# Side-chain recognition between a minibinder and a DUF7674 protein

Target, a DUF7674 domain-containing protein from Pontibacter: MLSEQESIEIMLKLFPEFKDKLEEHRDSWGDNKYEFGLEMAQFSSLAYDKIKSGTEEDIIKLADFAEQMLADGNEIVRWAVKYEYLENITNNDGERDFPIERFTKKLKPLSVEFCKELDKGWGTKTTGIY

Starting minibinder, 67 residues: SEIERIKAGLASLVKELEGASTVKSVQEAMVKMRDFYLEHRGERIVRRAARAFADKADAKVAELRAQ

The site was largely helical, mixing the target's aromatic W29, W79, Y83 and W122 with its acidic E35, E84 and E87. The binder faced it with helix 2, helix 3 and the loop between them. Every structure and outcome described here was computed, and none rests on a binding measurement.

Each design applied one or two swaps to the working design, the best sequence up to that point.

## The arginines of helices 2 and 3

R34F+A50L gave a large predicted loss against the starting sequence. On helix 2, R34 had lain against target W29 and E35 and hydrogen-bonded to the backbone of K33, whereas phenylalanine only grazed target Y34. On helix 3, leucine made fuller contact with target L38 than alanine had. Losing the arginine's contacts may have outweighed that packing, but neither swap was tested alone.

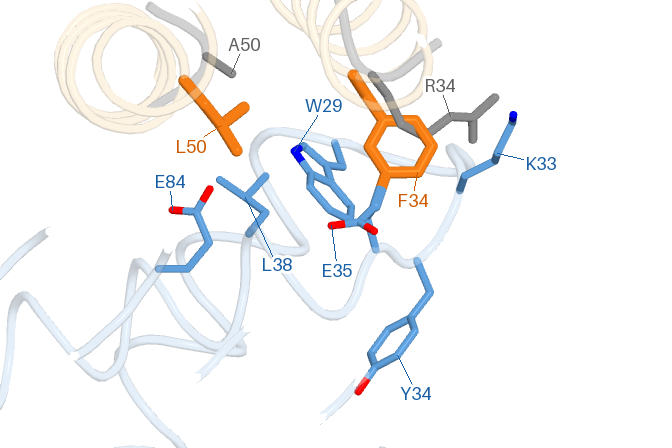
R34F+A50L, with old side chains in gray, new ones in orange, and target W29, K33, Y34, E35, L38 and E84 in blue. Here and below, any dashes link polar atoms that lie close in one sampled model; a bond that most other predictions lack is treated as absent in the text.

With R47Y, predicted binding was far weaker. This helix 3 arginine had rested on target W79 and Y83 while forming a salt bridge with E87. Tyrosine offered a ring but no positive charge, and the design could not be placed reliably on the target, so its new contacts were unknown.

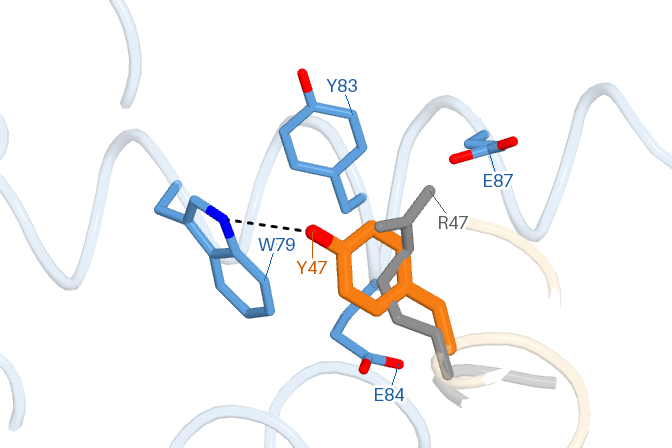
R47Y beside target W79, Y83, E84 and E87.

## The face of helix 2 and its neighbors

L38Y+R65N was predicted to bind worse. Binder L38 had sat against target E35, which tyrosine scarcely reached. Near the end of helix 3, the shorter asparagine lost R65's hydrogen bond to the backbone of target D27. Binder Q27 also lost its bond to the backbone of target S28. Either swap could have been responsible.

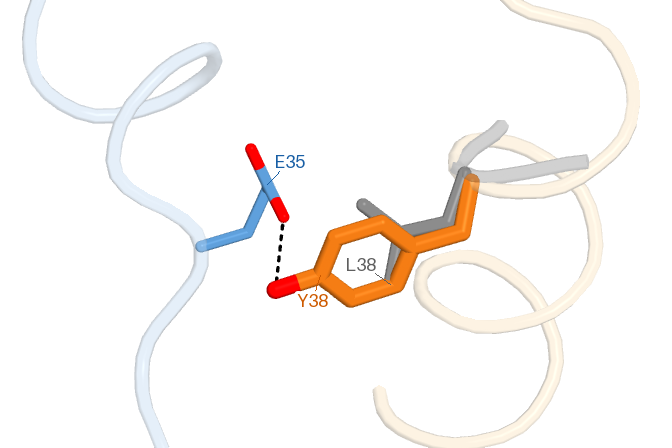
L38Y beside target E35.

M30V left predicted affinity about the same and was not kept. On helix 2, methionine had touched target S28 and W29, and valine retained only W29. Nearby contacts shifted, and binder R65 lost its bond to target D27, suggesting that this edge of the interface tolerated rearrangement.

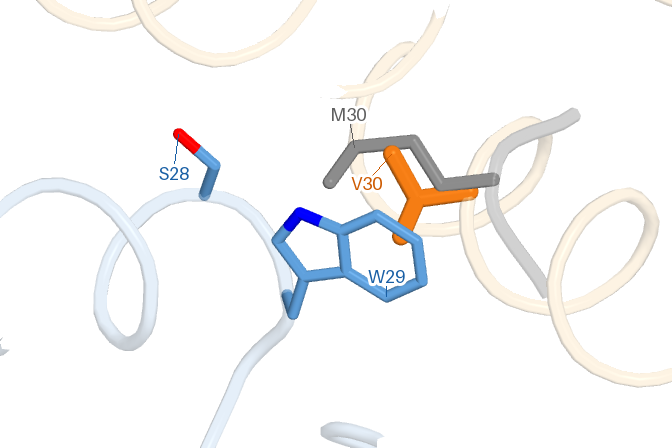
M30V with target S28 and W29.

Predicted affinity fell sharply with Y37T. From helix 2, tyrosine had spanned target E35, L38, W79 and E84, hydrogen-bonding to the last. The much smaller threonine made no lasting contact, and binder R41's salt bridge to target E35 and D55's bond to target Q42 also disappeared. The ring probably both filled this space and steadied the surrounding interactions.

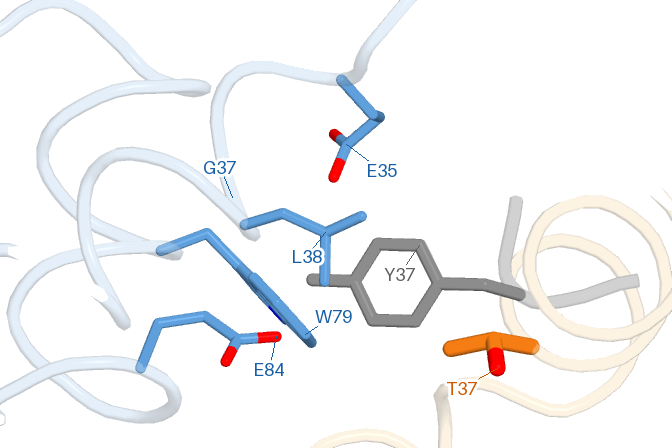
Y37T among target E35, G37, L38, W79 and E84.

## Along helix 3

R47T was expected to reduce affinity greatly. Short, neutral threonine had neither the reach that took arginine to target W79 and Y83 nor the charge that paired it with E87. As with tyrosine, no dependable bound arrangement emerged, which argued against bulk alone as the explanation for that earlier loss.

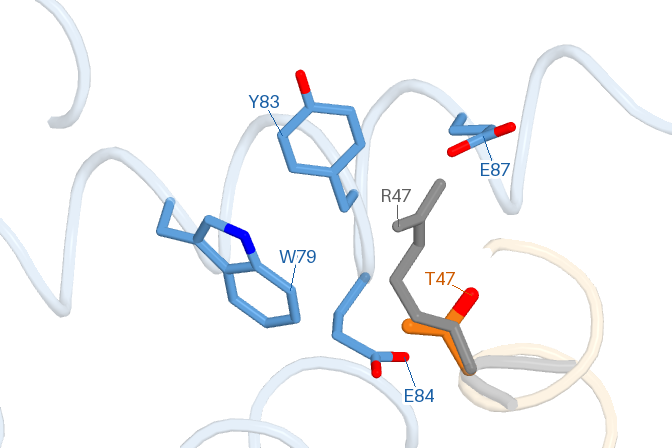
R47T with target W79, Y83, E84 and E87.

D58E+V61I brought a predicted gain and became the working design. Aspartate had hydrogen-bonded to target H25 and S28. Glutamate, one carbon longer, kept only the H25 bond but also lay against that histidine. Isoleucine, like valine, touched target S28, while binder R65's backbone bond was lost. The larger side chains may have fitted the end of helix 3 more snugly, though their contributions could not be separated.

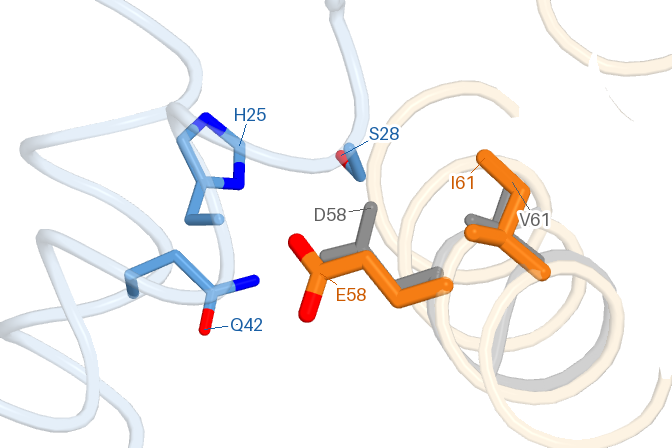
D58E+V61I near target H25, S28 and Q42.

Adding E58L made no appreciable difference to predicted binding, so glutamate stayed. Leucine gave up the contacts with target H25 and leaned on target E24 instead. A hydrogen bond from this position therefore seemed dispensable when other packing was available.

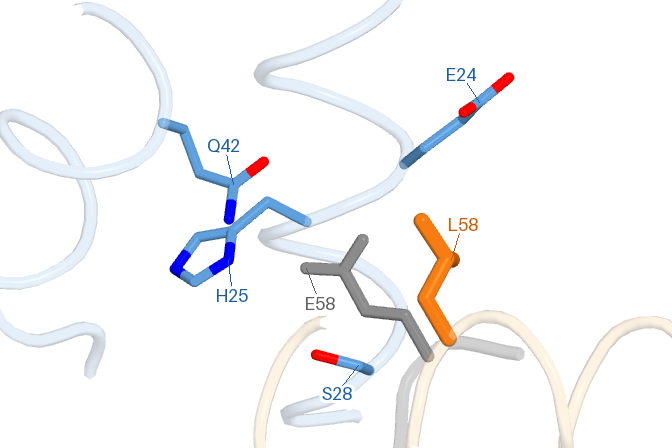
E58L near target E24, H25, S28 and Q42.

## Around target E35

Predicted affinity held level with L38R, which was not carried forward. Arginine preserved leucine's contact with target E35 and added a salt bridge to it. The cost of drawing both charges out of water and restraining a flexible side chain may have offset their attraction.

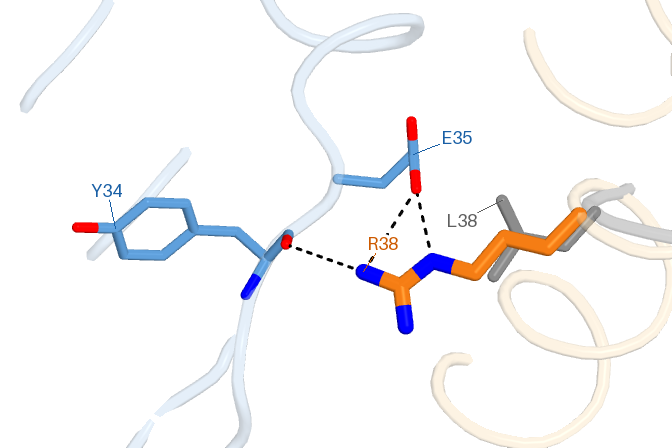
L38R beside target Y34 and E35.

R34Y+Y37N was predicted to bind far worse. The new tyrosine at binder position 34 touched target W29, K33, Y34 and E35 but lacked arginine's backbone hydrogen bond. Asparagine bonded to target E35 while surrendering Y37's packing and its bond to target E84. The loss agreed with that of Y37T, although the share due to position 34 remained unresolved.

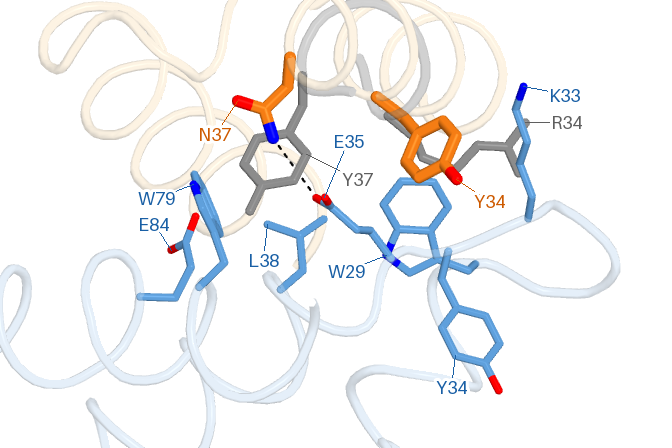
R34Y+Y37N among target W29, K33, Y34, E35, L38, W79 and E84.

## The loop and the start of helix 3

With R48E, predicted affinity rose, and the swap joined the working design. Both arginine and glutamate merely brushed target N91, so direct contact did not explain the gain. One helical turn away, however, binder R51 exchanged its hydrogen bond to target S45 for a salt bridge with E84, a hydrogen bond to N88 and contact with A41. Reversing a neighboring charge may have helped R51 settle there.

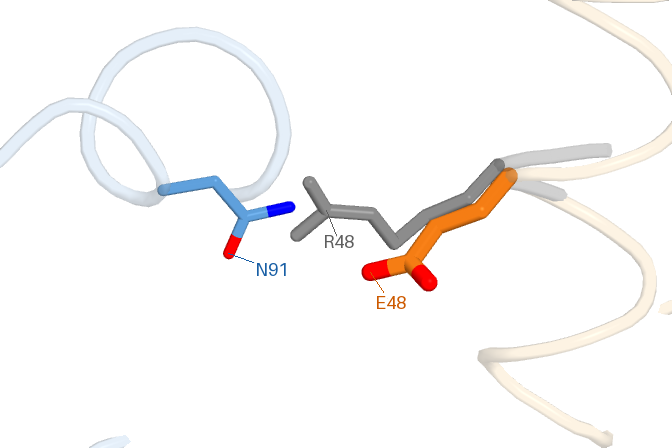
R48E near target N91.

R41V+R65K produced a predicted loss. In the loop, valine kept R41's contact with target W79 but could not replace its salt bridge to E35, and binder Y37 lost touch with W79. At position 65, lysine only skimmed target D27. Since the bond to D27 had vanished in other designs without a net penalty, the loop swap was the likelier cause, though it was not isolated.

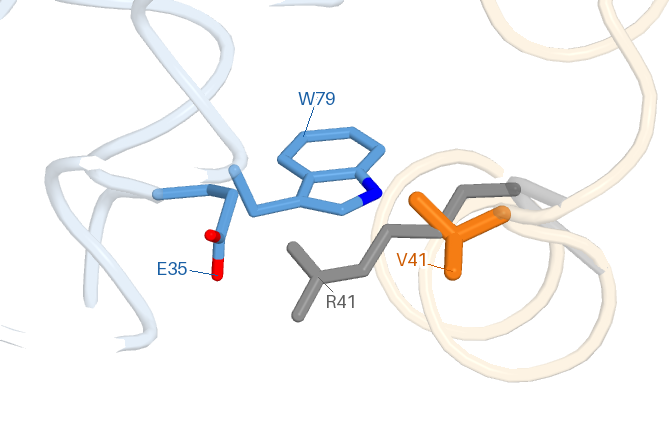
R41V with target E35 and W79.

R47K made predicted binding much weaker. Lysine preserved the positive charge, yet the complex could not be modelled with confidence. Taken with the tyrosine and threonine variants, this suggested a need for arginine's flat guanidinium group, which could lie against target W79 and Y83 while pairing with E87.

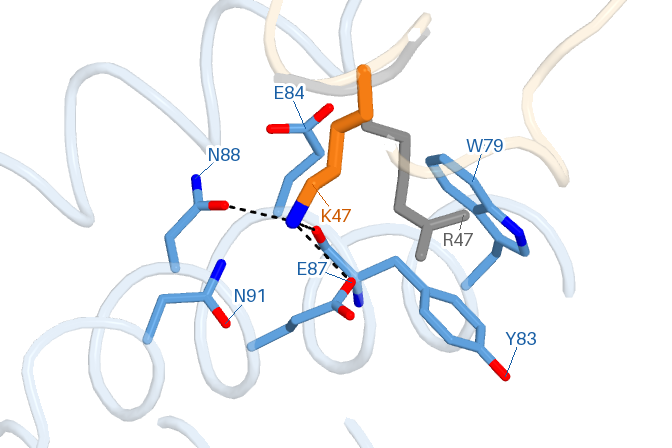
R47K among target W79, Y83, E84, E87, N88 and N91.

## The surface from target W29 to L38

M30K was neutral for predicted affinity, and methionine remained. Lysine's long stem retained the contacts with target S28 and W29, and the residue added a hydrogen bond to S28. Elsewhere, binder E58 approached the like-charged target E24 and binder R65 lost its backbone bond, changes that may have cancelled any benefit.

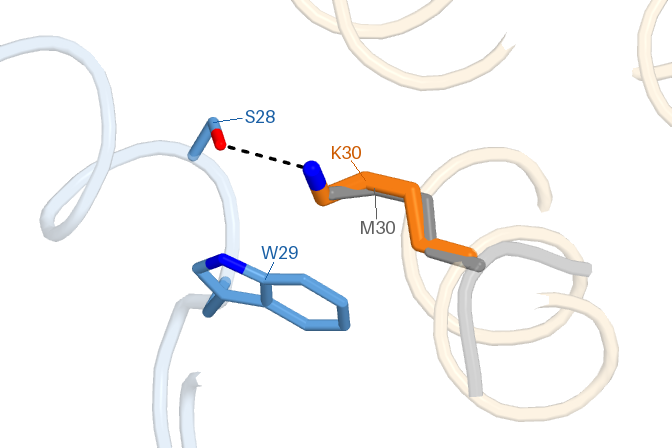
M30K beside target S28 and W29.

A54I was expected to enhance affinity and entered the working design. In the middle of helix 3, alanine had made no persistent contact with the target. Isoleucine reached target W29 and L38, probably burying hydrophobic surface that a lone methyl group had left uncovered.

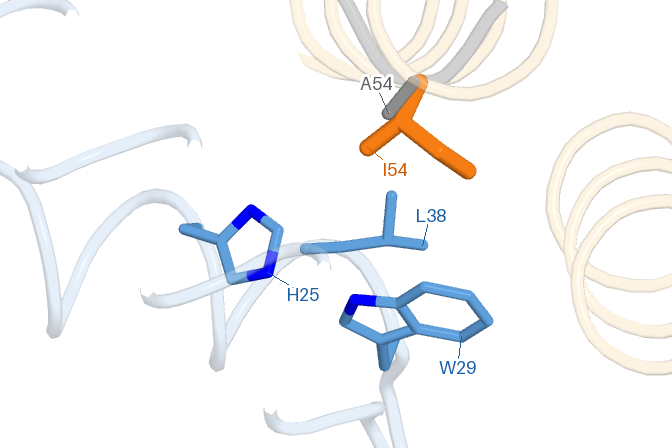
A54I with target H25, W29 and L38.

L38R, repeated on this newer background, left predicted binding essentially unchanged. Arginine again matched leucine's packing against target E35 and formed a salt bridge with it. Binder R41 already paired with that carboxylate, perhaps leaving little for a second positive charge to add. Leucine was retained.

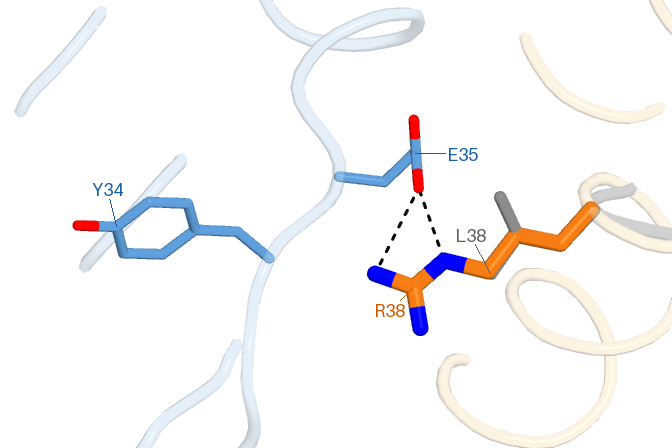
L38R with target Y34 and E35.

## The assembled interface

The best design overall carried R48E+A54I+D58E+V61I and was predicted to bind far better than the start, through a confidently modelled interface.

Final sequence: SEIERIKAGLASLVKELEGASTVKSVQEAMVKMRDFYLEHRGERIVREAARAFIDKAEAKIAELRAQ

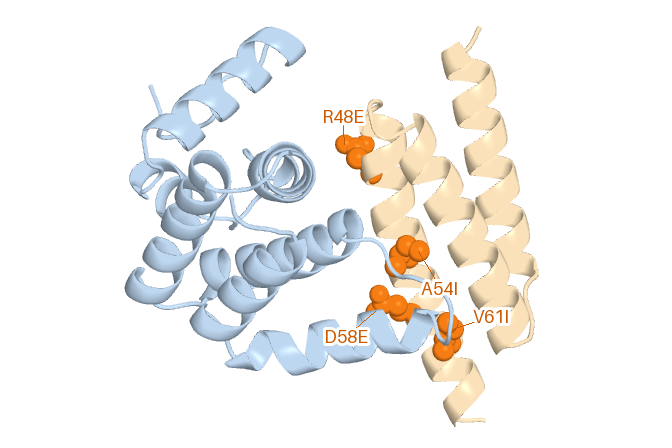
The final complex, with the target in pale blue, the binder in pale orange and the side chains that differ from the start as orange spheres.

The predictions most clearly favored two binder residues that combined packing with a polar bond: R47, against target W79, Y83 and E87, and Y37, against target E35, L38, W79 and E84. They also supported keeping arginine at positions 34 and 41, on the weaker evidence of paired swaps. Along helix 3 they preferred hydrophobic isoleucine at 54, glutamate over arginine at 48, and E58 together with I61. Binder positions 30 and 58 tolerated the alternatives tried, as position 38 did arginine.

The changes to avoid were replacing R47, even with lysine, and shrinking Y37. Extra polar bonds from positions 30 and 38 brought no predicted advantage. In the models, this target favored a binder that kept its arginine and tyrosine anchors on the acidic, aromatic surface and filled the space beside target W29 and L38 with a nonpolar side chain.